# Tuning a nanobody against an Actinophytocola anti-anti-sigma factor

A methionine stood out at this site: a long, flexible, greasy side chain on a helix near the target's C-terminus, with a strand and another helix close by. The target was an anti-anti-sigma factor from Actinophytocola, and the binder was a nanobody, numbered here sequentially along its chain. All structures and binding outcomes below were computed, not measured.

Target sequence: MTSTGPEKSSPVTILIDGASGISVTGILDATTLPELNRAVLEFFDRAAGSEIDVLTLDLSTVSACDGAASAAVRHAQSVCADRAMALRVVPSEAVRQVMAPRR

Starting nanobody: QVQLVESGGGSVQAGGSLRLSCVASGDTFSIETMGWFRQAPGKEREGVAALIVFFGTTYYADSVKGRFTVSLDNAKNTVYLQMNSLKPEDTALYYCAAGLYITPRLLVASEYQYWGQGTQVTVSA

Here is the predicted structure of the unmutated complex.
Amino acid sequence: MTSTGPEKSSPVTILIDGASGISVTGILDATTLPELNRAVLEFFDRAAGSEIDVLTLDLSTVSACDGAASAAVRHAQSVCADRAMALRVVPSEAVRQVMAPRR
Amino acid sequence: QVQLVESGGGSVQAGGSLRLSCVASGDTFSIETMGWFRQAPGKEREGVAALIVFFGTTYYADSVKGRFTVSLDNAKNTVYLQMNSLKPEDTALYYCAAGLYITPRLLVASEYQYWGQGTQVTVSA
Repeated sequence: MTSTGPEKSSPVTILIDGASGISVTGILDATTLPELNRAVLEFFDRAAGSEIDVLTLDLSTVSACDGAASAAVRHAQSVCADRAMALRVVPSEAVRQVMAPRR
Repeated sequence: QVQLVESGGGSVQAGGSLRLSCVASGDTFSIETMGWFRQAPGKEREGVAALIVFFGTTYYADSVKGRFTVSLDNAKNTVYLQMNSLKPEDTALYYCAAGLYITPRLLVASEYQYWGQGTQVTVSA
């Protein structure tokens, strides 16, 4: 996708901080999930050679979500596990509502 | 900032059952993982069972798989360990632990930041 024209607006904003993690603002649903999953992989590409041992997935400014929030955390956990990394998740109120006890 | 209190330990004959409880208080919202560990005299503390709070996903040591079940009542901030078909080899001091991170190895004690005082389980032949 060229960067010379108007950038298509997304209902989600994802920021990668190579020192600490990924911040997500806006809507996290099935339509925005692939963008977040790619950002997780990009974080580790940018962190190659760094001594980072925890990915912080900051979802505190996610304003609306559905089951995609759970899928995103599961994907991040899988990627972290492959790299012997820990994961921390900071939920928003919307994300907390999809967190549920499981048996 | 997190306090953990275990209960439910006791003595039981082989083949019996016990249910351990662990009540968490304080900054419980920061907890990402809960685990059960045990230590027999002269042995290192070993992981028994764990769960990830966000998903409710559970993990077990091979020695207890199929016999023990870990579960969470999130509304009560209480994690349980249901122990069935107990064997004398299960005799140990059982600890509840809480972790602030989802780590690759959930049955490793060094990955946990908060610990309870332990509750004794004794299984007689």

At the start, the binder's F54 lay against that methionine, M99, while CDR3 ran along the target's A86 to R88 strand. Each mutant was built on the best design so far, which I call the baseline.

## 1. F55->L

Basically, F55->L pushed predicted binding sharply upward. This CDR2 residue rested against the target's helical S70, V73 and R74 both before and after, so the contacts alone did not explain the gain. Perhaps leucine suited the helix surface better than a broad, rigid ring. This mutant became the baseline.

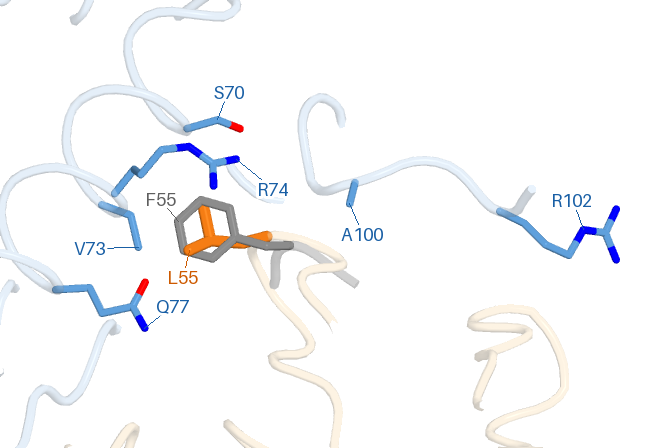
F55->L near target S70, V73 and R74, with the old side chain gray, the new one orange and target residues blue. These views use one predicted model apiece and draw its polar contacts as dashes; the text follows the consensus of the predictions, so the two can differ.

## 2. Y101->V

Think of Y101->V as a neutral mutation for predicted binding. In CDR3, tyrosine had touched target V54 and R88, whereas valine touched A86 and R88. The binder's Y59 also lost its hydrogen bond to target Q77. The aromatic ring seemed dispensable, but the baseline stayed.

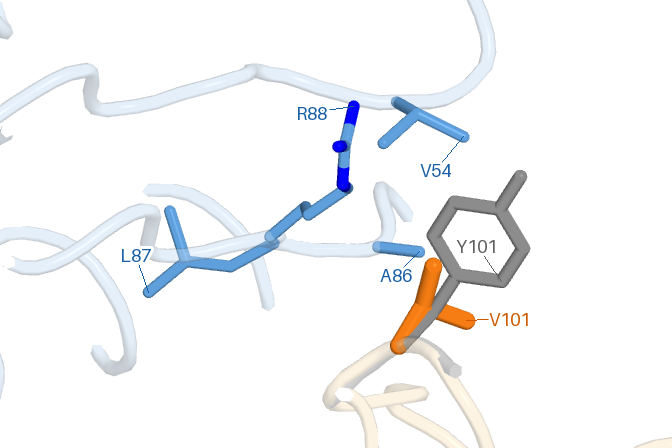
Y101->V beside target V54, A86 and R88.

## 3. I102->W + P104->V

With I102->W + P104->V, the binder was expected to bind far less avidly. In CDR3, I102 had contacted target Q77 and L87, pairing backbones with L87, while P104 covered A81, A84 and M85. The mutant docked differently: tryptophan paired backbones with V89 and reached P91, V95 and M99, and valine met Q77. The extra bulk or the lost proline may have upset the loop's alignment.

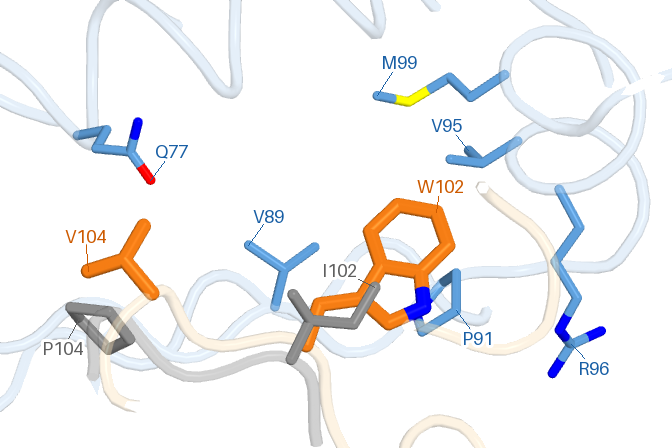
I102->W + P104->V near target Q77, V89 and M99, with the old binder laid onto the new pose.

## 4. V53->I + F54->Y + L55->Y

Carrying V53->I + F54->Y + L55->Y, this mutant badly underperformed the baseline in predicted binding. In CDR2, V53 had only grazed target M99 and A100. F54 had nestled among A69, V73, V89, V95 and M99, with a backbone hydrogen bond to A100, and L55 had lain on the helix. No reliable pose emerged. Added bulk and hydroxyls may have suited this largely greasy patch poorly.

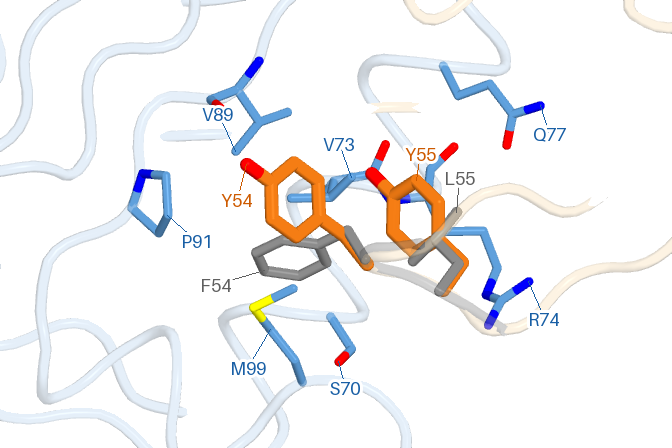
F54->Y + L55->Y near target V73, V89 and M99, with the mutant laid onto the earlier pose.

## 5. I102->M + P104->L

The computed effect of I102->M + P104->L on affinity was strongly detrimental. The mutant could not be placed with confidence, so nothing could be said about what replaced the CDR3 contacts around target L87 and M85. Both new residues were hydrophobic but more flexible, hinting that greasiness alone was not enough here.

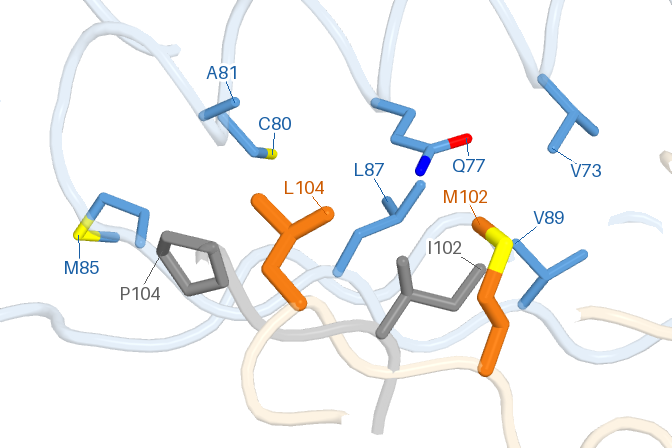
I102->M + P104->L near target Q77, A81, M85 and L87.

## 6. F54->I + L55->F

Carrying F54->I + L55->F, the binder was severely impaired in predicted binding relative to the baseline. The pair removed the ring beside target V89 and M99 and restored the one beside V73 and R74, and the pose became uncertain. Undoing the first mutation probably hurt, though the isoleucine's share was unknown.

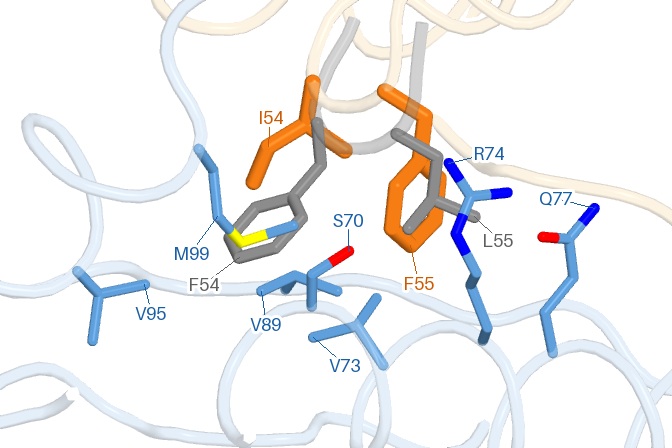
F54->I + L55->F near target V73, R74, V89 and M99.

## 7. I102->L

Basically, I102->L sent predicted binding steeply downward. An isomer swap was enough to leave no trustworthy pose, where isoleucine had fitted against target Q77 and L87. Isoleucine branches at the beta carbon and favors an extended backbone, so its shape plausibly supported the pairing with L87.

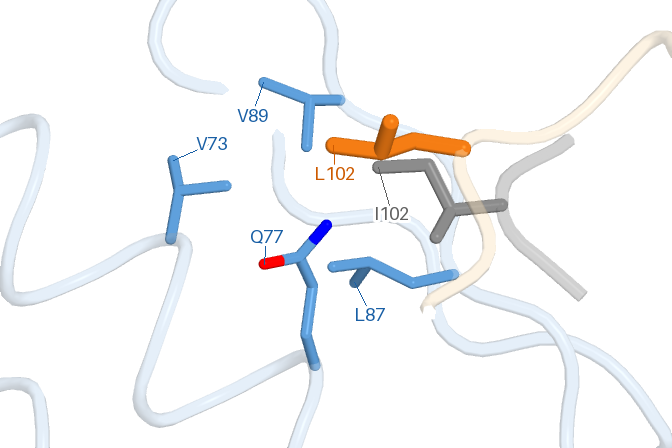
I102->L beside target Q77 and L87.

## 8. F54->W + T57->V

Think of F54->W + T57->V as a major downgrade to modelled binding. Tryptophan kept target V89, V95 and M99 and added P91, but gave up A69, V73 and the backbone bond to A100. Also in CDR2, T57 had brushed target R74, while valine made no lasting contact. Binder L55 slipped off S70 and P104 off A81, so the larger ring may have nudged the interface askew.

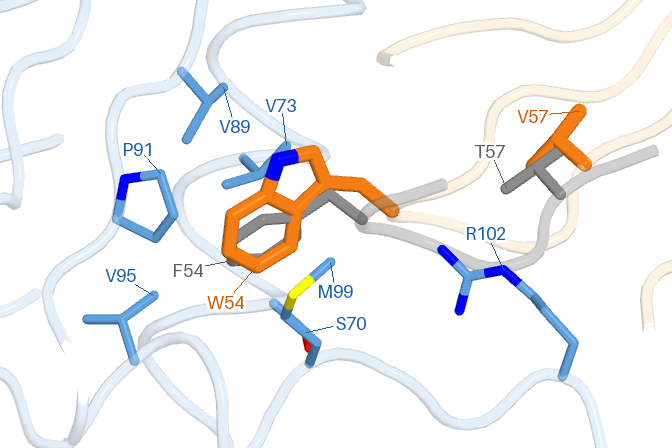
F54->W + T57->V near target V73, V89, P91 and M99.

## 9. F54->V + Y101->T

With F54->V + Y101->T, the binder was predicted to bind less avidly. Of the target residues around the old F54 ring, valine reached only M99. Threonine kept target V54 but traded R88 for A86, and binder L55 lost S70. Valine was probably too short for the patch, although the threonine could also have contributed.

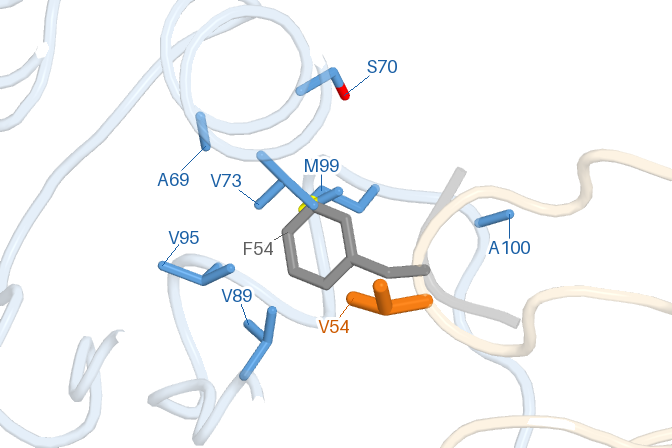
F54->V near target V73, V89, V95 and M99.

## 10. Y59->S

The Y59->S mutant underperformed the baseline in computed binding. This CDR2 tyrosine had hydrogen-bonded to target Q77, and the much shorter serine found no steady partner. Mutant 2 had lost the same bond at no apparent cost, though, so the bond alone did not account for the drop.

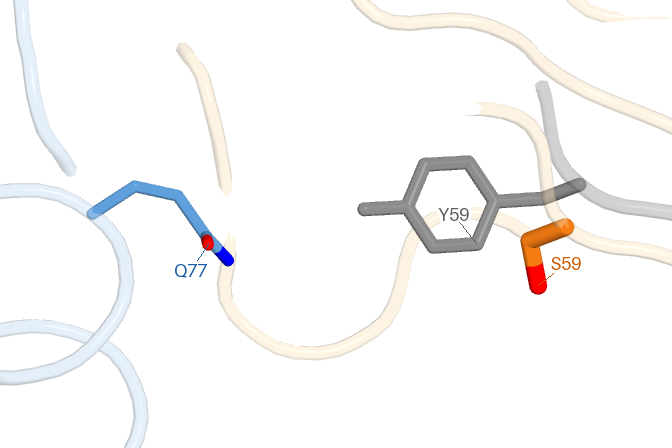
Y59->S beside target Q77.

## 11. Y101->F + I102->P + P104->T

The expected effect of Y101->F + I102->P + P104->T on affinity was heavily detrimental. These CDR3 positions had followed the target from A81 to R88, and the mutant yielded no dependable pose. Proline has no backbone NH to donate, making it a poor candidate for pairing with target L87, but any of the mutations could have mattered.

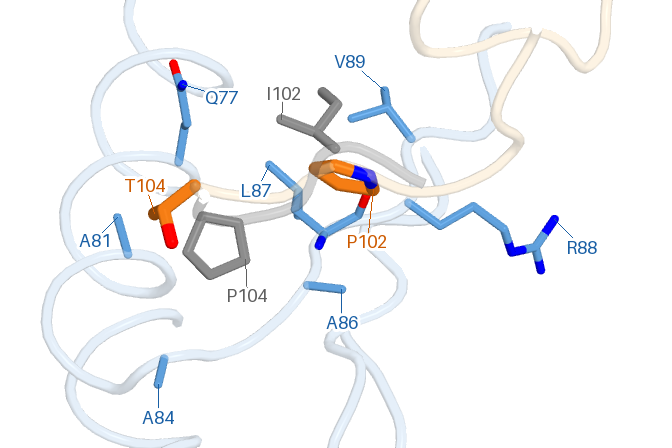
I102->P + P104->T near target A84, A86 and L87, with the mutant laid onto the earlier pose.

## 12. E32->L

Carrying E32->L, the binder was impaired in modelled binding compared with the baseline. This CDR1 glutamate had leaned on target R88 and hydrogen-bonded to the V89 backbone. Leucine touched both but could not make the bond, suggesting that this strand edge needed a polar partner. Binder F54 also lost V89 and its A100 bond, and it took over S70 from L55.

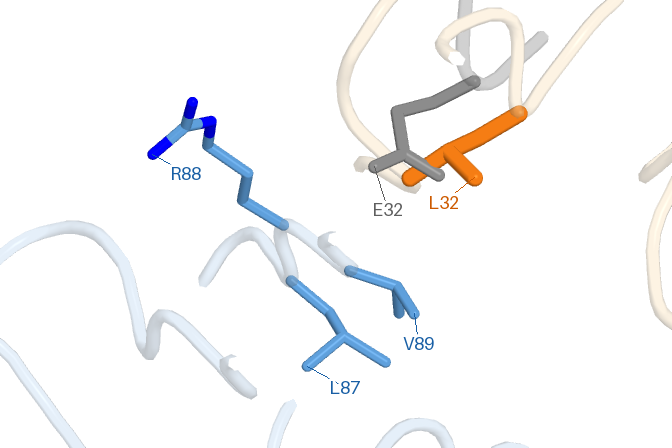
E32->L beside target R88 and V89.

## 13. F29->D + E32->N + Y101->V

Basically, F29->D + E32->N + Y101->V moved predicted binding upward. In CDR1, F29 had simply rested on target R96, whereas aspartate kept that contact and added a salt bridge. Asparagine left R88 but preserved the hydrogen bond to the V89 backbone and settled against that residue. Valine again traded target V54 for A86.

The gain came despite binder F54 and Y59 losing their bonds to A100 and Q77, and P104 leaving A81. Since Y101->V alone had been neutral, the CDR1 pair was the likelier source. All three mutations entered the baseline.

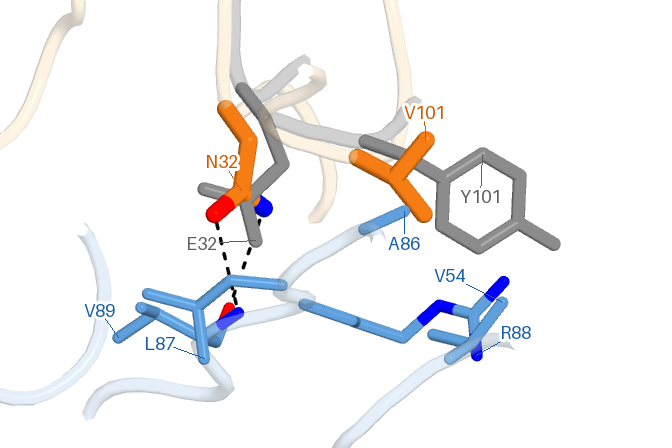
Y101->V + E32->N along target A86, R88 and V89.

## 14. T28->I + F54->L

Think of T28->I + F54->L as an upgrade to predicted binding. T28 in CDR1 had had no stable partner, but isoleucine lay against target R102. That arginine also gained a salt bridge with binder D29, a contact with framework N74 and a hydrogen bond with framework N77. Leucine kept target V89 and M99 while dropping P91, and binder L55 left S70.

An arginine offers both a greasy stem and a charged tip, and engaging both may have helped, though neither mutation was tested alone. This became the baseline.

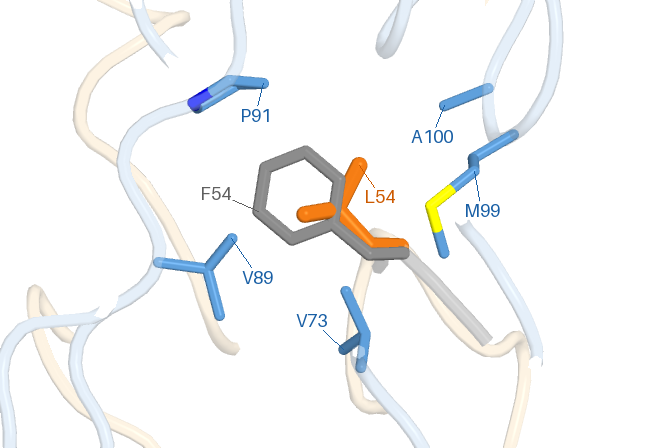
F54->L near target V89, P91 and M99.

## 15. I102->R + P104->H

With I102->R + P104->H, the binder was expected to bind much less avidly. Arginine abandoned the backbone pairing with target L87 for M85 and A86. Histidine moved from A84 and M85 to A81, hydrogen-bonding to its backbone. The pose shifted, and binder I28 and D29 lost target R102 while N32 lost its V89 bond. Disturbing CDR3 apparently cost CDR1 its grip too.

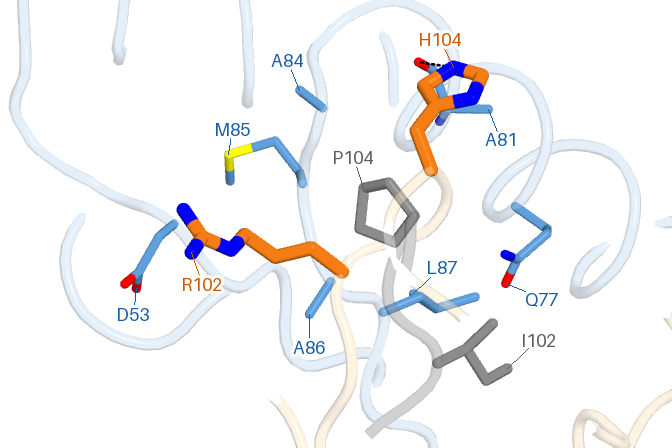
I102->R + P104->H near target A81, M85, A86 and L87.

## 16. I28->N + L55->F + L100->M

This mutant, carrying I28->N + L55->F + L100->M, fell far short of the baseline in predicted binding. Asparagine lost isoleucine's contact with target R102, binder D29 and N74 let go of it too, and N74 also left A100. Phenylalanine added Q77 and M99 to V73 and R74, and binder I102 regained Q77. In CDR3, methionine merely skimmed R88, as leucine had. The new contacts seemingly could not offset the losses around R102.

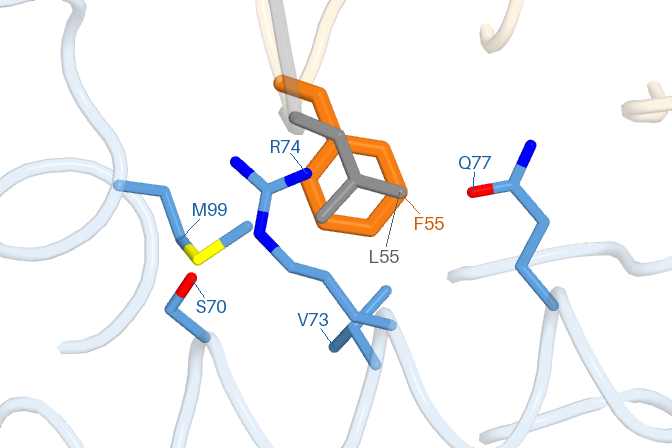
L55->F near target V73, R74, Q77 and M99.

## 17. L55->I

The predicted effect of L55->I on affinity was detrimental. Isoleucine kept target V73 and R74, and both its backbone and binder T57 gained hydrogen bonds to R74. However, binder I28, D29 and N74 all lost target R102. The different branching may have drawn the binder toward the helix at the expense of the tail.

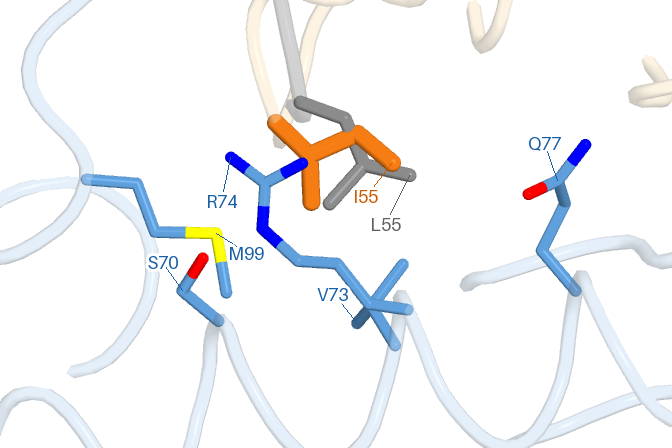
L55->I near target S70, V73 and R74.

## What this target wanted

The best design was mutant 14, carrying T28->I + F29->D + E32->N + F54->L + F55->L + Y101->V. It had a confidently modelled interface and far better predicted binding than the start.

Final nanobody: QVQLVESGGGSVQAGGSLRLSCVASGDIDSINTMGWFRQAPGKEREGVAALIVLLGTTYYADSVKGRFTVSLDNAKNTVYLQMNSLKPEDTALYYCAAGLVITPRLLVASEYQYWGQGTQVTVSA

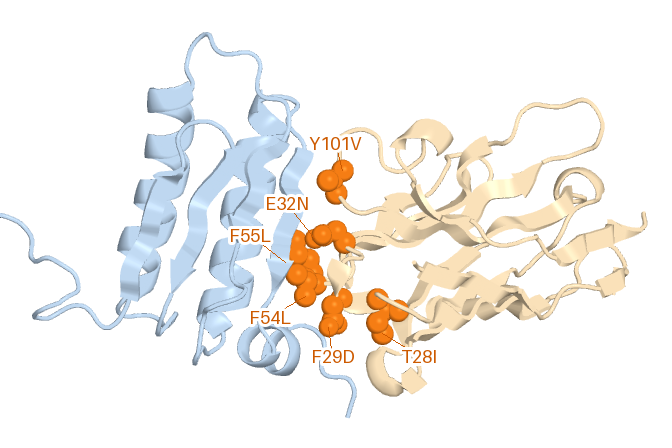
The final complex, with the target pale blue, the binder pale orange and side chains that differ from the start as orange spheres.

In CDR3, the predictions favored I102, pairing backbones with target L87, and P104 over A84 and M85. Every mutant that altered I102 fared far worse, even with leucine, while P104 was never changed alone. Position 101 accepted either tyrosine or valine.

In CDR2, they favored medium-sized hydrophobic side chains: leucine at 55 against target V73 and R74, ahead of phenylalanine or isoleucine, and leucine or phenylalanine at 54 against V89 and M99. Tyrosine at 59 was preferred to serine.

In CDR1, they favored a hydrogen-bonding side chain at 32 for the target's V89 backbone, an acid at 29 for R96 and R102, and a hydrophobe at 28 beside R102, supported by framework N74 and N77. The last two CDR1 preferences rested on combined mutations.

The things to avoid were reshaping CDR3 around I102, a purely greasy residue at 32, probably oversized or beta-branched residues at 54, and local gains that cost the hold on target R102.